# Minibinder mutants against a flavin reductase like domain-containing protein

The target was a flavin reductase like domain-containing protein from Actinomycetota.

Target sequence: MSVEITQVCSAVMEHVAHGVAVLTLIDDAGVRRGMTVGSLTAASAEPPTVLVCIRNRASMHPFLTPGRPVGLSILGPGQSAVSNGFAFGVEDPFAVFPCHAEAGVPIVVGGTAYLTGRVDRALVNHDTTVVIVGVDHGAVLAEGALVHWMRDYYGGLVPVGG

Starting binder sequence: SVEAFLDSLEEKTPESLAEAYKILVKSGAYSPQYIMDDVKPVLKKLSKKEQIEFYRLVWKFEIEYAKENGFSEQMIKDNQGLLDYVNQ

Backbone model:
């Protein structure tokens, strides 16, 4: 195991503050699937696309194929428990955390914004796949952000300069 | 690797999987979610009771780990809430 550089990379990346979203879909058996992502970023403006990086071993990875409808729920400052629940914390986070349907996919209730769309392409990168999502719909629902930094959550952002 | 470490376990029980999880978290090399991506396929081969016990052990660890490392009171409260859910 090449742990030394992996540990360094992990430690450095903790210093990169990021937002938190929940990626959702309905699998081929009609079962809701969701996972927390910290890698969401805008990819293109025209057409609008976003991307996320998903481990190849994640249970939803086989369903992230071109054309798959997906949802992205942008979590708000009070939703750190939602983040942990969809990341690793319960067998069925949908039984604990309410969702509503938008364009046929689950969207987590209480977020600040959401997007729905379809997988445009999936680009394998070693143990991870870069999934580009073509955006179809979305809404901004509230102000605020849930931020993950240094392995903890923050919600009270203060403008620089005070 | 996480997969190789899990494969090295003589027995795959809630206790041994939770211990492996703890070791891997403490290594600093992997996030909890990264580790869980590899644990979940193994965990799903266990009974429902065993899966619940695994999550109970993990959330107990996460609560203590957060306290020991000075993470926020909200993190501890959130983790306690998830432990309470699993214990019902």

All structures here were modeled rather than measured, so every effect on binding is a prediction.

## Helix 3 and the surrounding contacts

The first mutant combined D38W and E62W and underperformed the starting design in silico. Binder D38, in helix 3, had formed salt bridges with target R55 and R57, while E62, in helix 4, had rested against target F88. The mutant could not be placed reliably on the target. Replacing an acid beside these arginines with a bulky, neutral ring was a plausible cause, although the mutations were not separated.

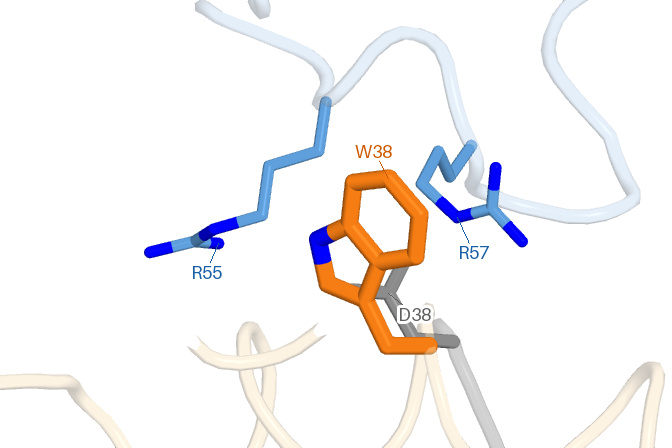
D38W is shown with target R55 and R57, with the old side chain gray, the new one orange and target residues blue. These views use one predicted model apiece and draw its polar contacts as dashes; the text follows the consensus of the predictions, so the two can differ.

Together, A29L, D38V, W59L and L82Y were predicted to impair binding severely. In the starting binder, loop residue A29 had touched target Q7, and L82 in helix 5 had met target N84 and F97. Binder W59, in helix 4, had covered target F88 and G89 and hydrogen bonded to the G89 backbone, a bond that a leucine side chain cannot make. The charge at position 38 was also removed. With no dependable model of the complex, no single mutation could be blamed.

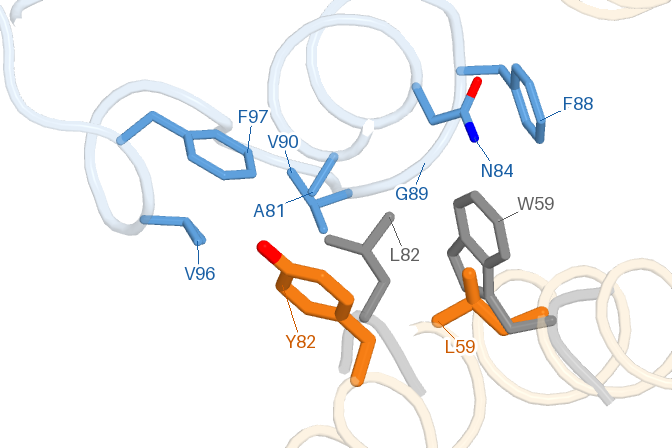
L82Y and W59L are overlaid on the earlier pose, near target N84, F88, G89 and F97.

A mutant carrying E3K, Y30F, E62L and S72E also underperformed by a wide margin in silico, and its binding mode was uncertain. Binder E3, in helix 1, had paired with target R57, and loop residue S72 had hydrogen bonded to target D152. Both replacements would bring like charges together, which may explain the result. Binder Y30 had only grazed target T6 and R151, and the effects of changing it and E62 were unresolved.

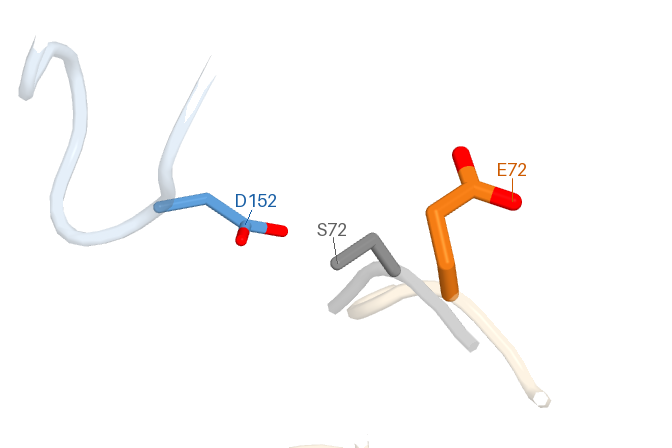
S72E is superimposed on the earlier pose beside target D152.

The helix 3 pair Y34L and D38A was predicted to be very harmful. Binder Y34 had lain against target R55, bonded to it through the backbone, and made a hydrogen bond to target D127. Leucine lacks the hydroxyl for the latter bond, and alanine cannot keep the salt bridges of D38. The modeling produced no trustworthy complex in which to tell these losses apart.

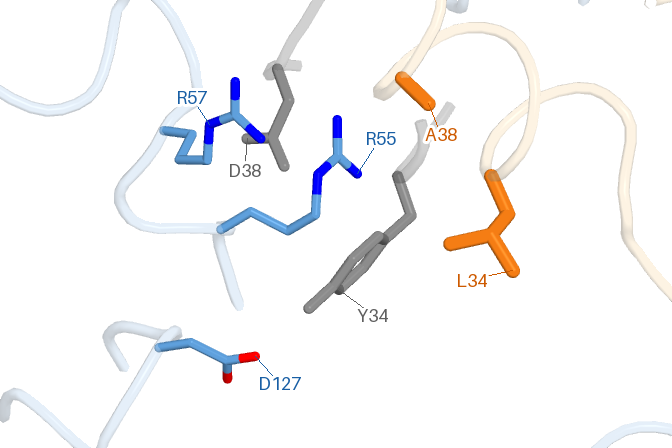
Y34L and D38A appear with target R55, R57 and D127.

Combining A29L, Y30I, Q33N and E62R was predicted to impair binding greatly, and left the pose unresolved. Binder Q33, in helix 3, had reached the backbone of target T36 with a hydrogen bond and packed against A87. Asparagine keeps the amide but is one carbon shorter, so it may have fallen short. The charge reversal beside target F88, or the loop changes near target Q7 and T6, could also have contributed.

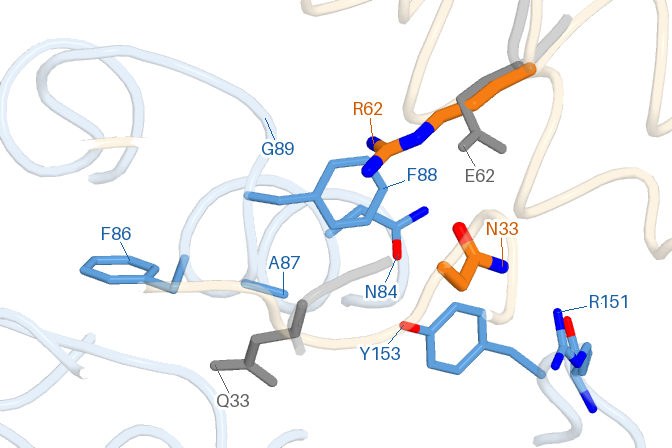
Q33N and E62R are laid onto the earlier pose, near target A87, F88 and G89.

## The loop before helix 3 and the acidic residues

G28A was predicted to be harmless but offered no advantage, so the starting sequence remained the working design. Alanine preserved the backbone hydrogen bond from this binder loop to target S10, as might be expected of a bond that needs no side chain. Elsewhere, binder D38 gained packing against target R57, and binder L82 lost its contact with target N84.

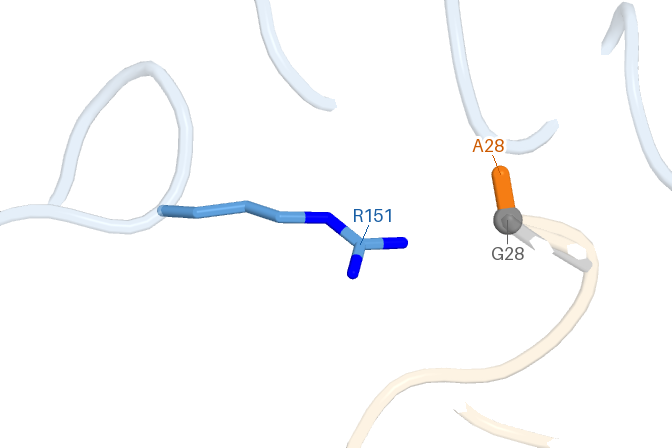
G28A is shown near target R151.

The mutant with D37R and D78E underperformed heavily in silico. Binder D37, in helix 3, had sat against target R55 and A58, where an arginine would probably be repelled by R55. Binder D78, in helix 5, had hydrogen bonded to target S80 and the A81 backbone, and the longer glutamate might have misaligned those bonds. Both explanations remained tentative because no reliable pose emerged.

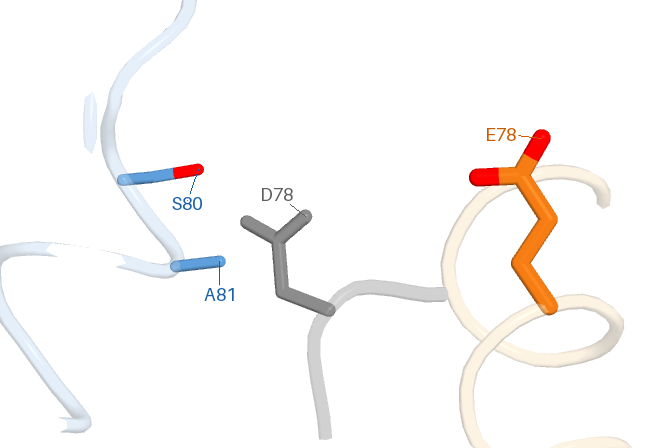
D78E is overlaid on the earlier pose beside target S80 and A81.

D38K alone was predicted to be very harmful. It placed a positive charge where the binder's aspartate had bridged target R55 and R57, and the complex could no longer be modeled with confidence. This isolated mutation suggested that the arginines favored an acid at position 38, consistent with the earlier mutants containing tryptophan, valine or alanine there.

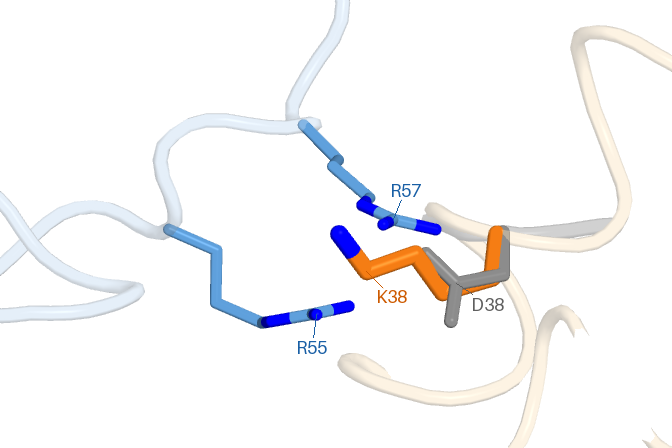
D38K is superimposed on the earlier pose with target R55 and R57.

## Helix 5 and the loop leading into it

F71Y performed about as well as the working design in silico and was not adopted. In the loop before helix 5, binder F71 had packed against target R151 and D152, whereas tyrosine retained only R151. Binder G28 gained a backbone hydrogen bond to R151, and binder L82 lost contact with target N84. The added hydroxyl apparently brought no net benefit.

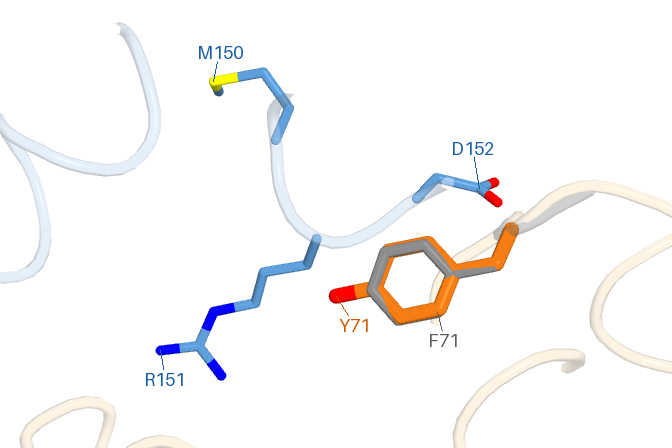
F71Y appears with target M150, R151 and D152.

L82F outperformed the working design by a wide margin in silico and was carried forward. The binder's leucine had touched target N84 and F97, while phenylalanine spread across A81, N84, G85, G89 and V90. A broad, flat ring probably suited this surface, where small residues leave the backbone accessible. That appeared to outweigh the loss of packing between binder Y55 and target G89, and between binder D78 and target S80. Tyrosine had appeared here only alongside other mutations, so its own effect was unknown.

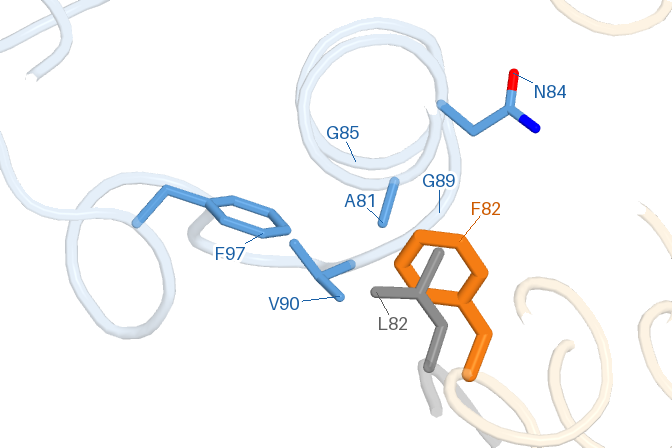
L82F is shown with target A81, N84, G85, G89, V90 and F97.

The combination of F5L, P32D, Q33G and M75K was predicted to impair binding. Glycine removed the contacts of binder Q33 with target T36 and A87, and may also have loosened helix 3. Binder M75 had packed against target D152 and Y153; lysine kept D152 and bonded to the R151 backbone, but lost Y153. Binder position 32 still touched target F88, now joined by binder K40, and position 5 made no consistent contact in either form. The losses at positions 33 and 75 were the likeliest causes.

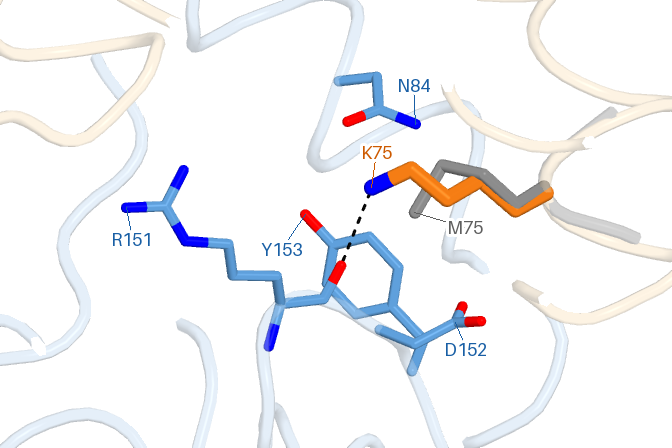
M75K is shown with target N84, R151, D152 and Y153.

## Helices 1 to 3 and their neighboring loops

G28Y, Y30T, D37W and S72K together were predicted to be very harmful, and yielded no convincing complex. Large rings replaced binder G28, beside target S10, and binder D37, beside target R55, R57 and A58, so crowding was possible. Binder Y30 had made only marginal contact. Lysine at position 72 could in principle pair with target D152, but might not reproduce the serine's short-range hydrogen bonding.

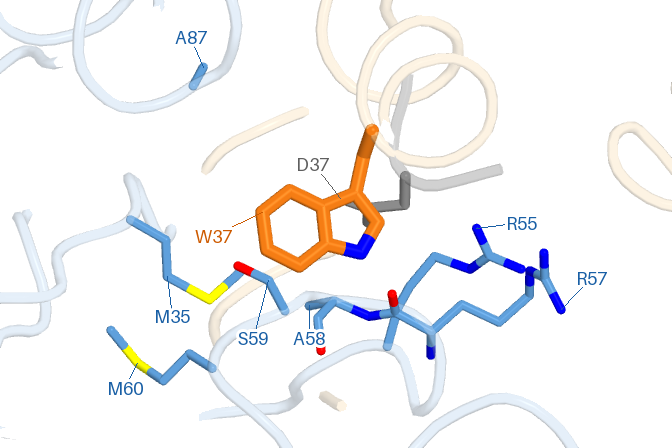
D37W is laid onto the earlier pose near target R55, R57 and A58.

The mutant bearing Y21L, Q33M, P41R and F71T underperformed markedly in silico, with no well-defined pose. Methionine could not replace the hydrogen bond from binder Q33 to target T36, and threonine offered less surface than binder F71 had presented to target R151. Binder Y21 and P41 had only brushed target F88 and R57, respectively, although P41R added positive charge near that arginine. The individual effects could not be distinguished.

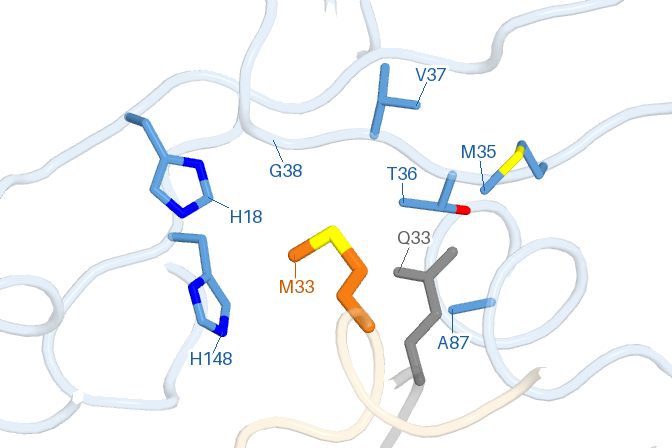
Q33M appears with target M35, T36 and A87.

K26E with A29I was predicted to improve binding, and both entered the working design. Binder I29 kept the contact that alanine had made with target Q7 and added a backbone hydrogen bond to S10. The branched side chain may have settled the loop against this target helix. Binder position 26, in helix 2, had no persistent target contact before or after, but an indirect effect of its charge reversal could not be excluded.

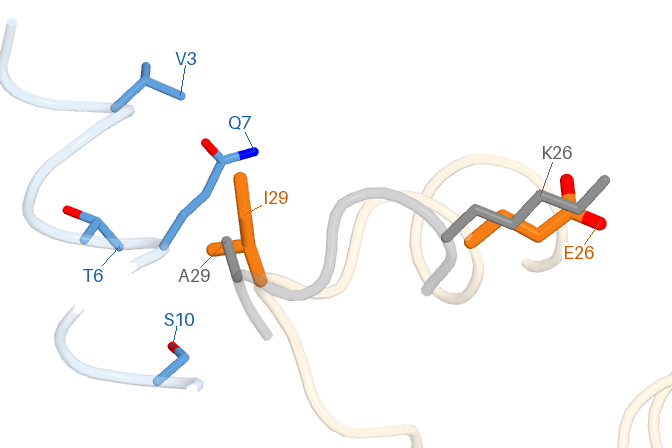
A29I and K26E are shown with target V3, T6, Q7 and S10.

E3Q was predicted to be harmless, though it was not retained. The salt bridge and packing between binder E3 and target R57 gave way to a hydrogen bond from glutamine. A neutral polar partner therefore seemed sufficient at this position.

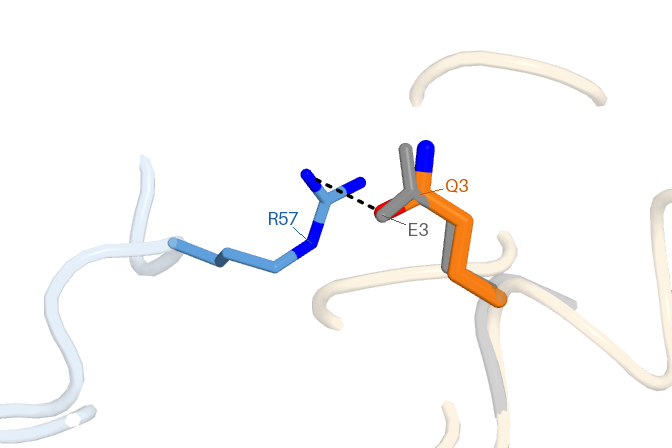
E3Q is shown beside target R57.

Y21F matched the working design in silico and was likewise set aside. Removing the hydroxyl from this binder helix 2 residue turned a glancing contact with target F88 into ring packing, but the closer fit gave no evident advantage.

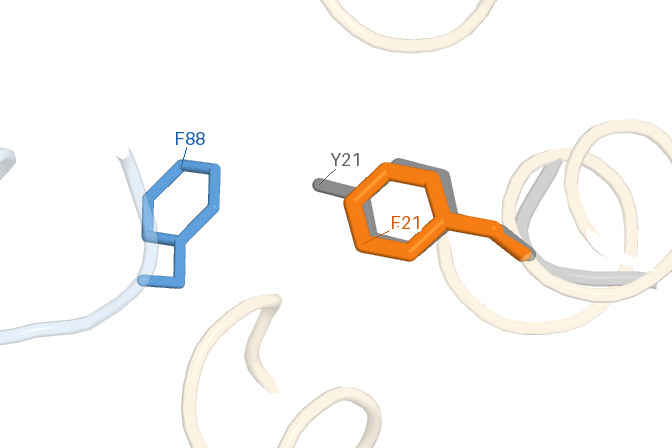
Y21F appears next to target F88.

Introducing G28S, Y34E, D37E and V58L was predicted to be helpful, and all were carried forward. Binder S28 made a backbone hydrogen bond to target R151, where glycine had only skimmed S10. Binder E34 kept the backbone bond and packing with target R55 but lost the tyrosine's bond to D127. Binder E37 retained the salt bridge to R55 and the contact with A58 while adding packing against R55, and L58 in helix 4 came just within reach of target F88. Elsewhere, binder Y55 gained contact with target V90, I29 lost its bond to S10, and D38 lost its salt bridge to R55 while keeping the one to R57. Extra negative charge near the arginines may have helped, but no mutation was isolated.

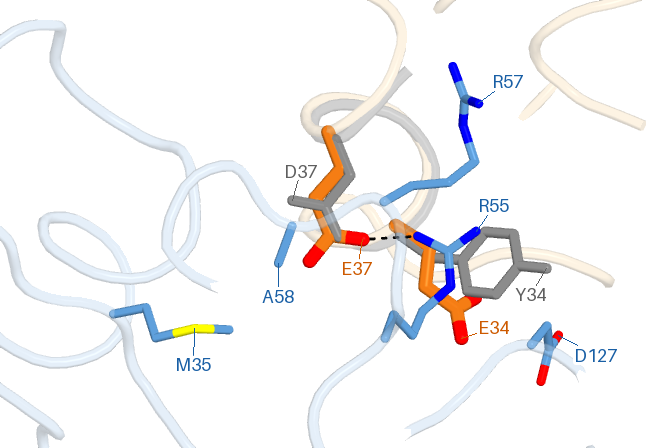
D37E and Y34E are shown with target R55, R57, A58 and D127.

A mutant with E3R, I29M, D38T and Q51Y was predicted to impair binding severely and could not be positioned with confidence. Binder E3 and D38 had both formed salt bridges with target R57, so reversing one charge and removing the other probably disfavored this site. Binder I29 had packed against target Q7, and Q51 had scarcely reached target E91; the effects of replacing them were unknown.

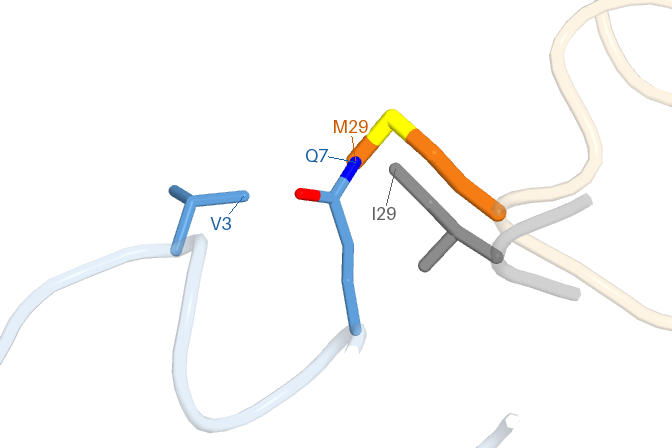
I29M is overlaid on the earlier pose beside target V3 and Q7.

## What the target wants from a binder

The best design carried K26E, G28S, A29I, Y34E, D37E, V58L and L82F. It far outperformed the starting design in silico, and its interface was modeled with confidence.

Final binder sequence: SVEAFLDSLEEKTPESLAEAYKILVESSIYSPQEIMEDVKPVLKKLSKKEQIEFYRLLWKFEIEYAKENGFSEQMIKDNQGFLDYVNQ

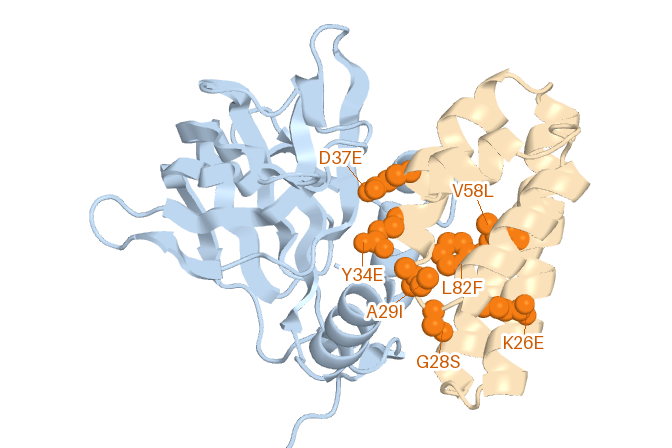
The whole final complex is shown with the target pale blue, the binder pale orange and the side chains that differ from the start as orange spheres.

The predictions favored an acidic helix 3 facing target R55 and R57, with D38 the best-supported residue and glutamates accommodated at binder positions 34 and 37. Binder position 3 accepted either an acid or an amide. The clearest gain came from phenylalanine at binder position 82, over the target surface spanning A81 to V90. Nearby, binder P32, M36, Y55, W59 and Y85 supplied largely nonpolar packing across target F88, G89, V90 and V96.

The favored design also kept binder Q33 bonded to target T36, S72 to D152 and D78 to S80, although these residues were never mutated alone. It placed an aromatic ring at position 71 against target R151, methionine at 75 against Y153, a small residue at 28, and isoleucine at 29 against Q7. The predictions argued most directly against a positive charge at position 38. More tentatively, they disfavored other basic residues facing the arginines, bulky rings at positions 28, 37 and 38, and replacing Q33 or S72.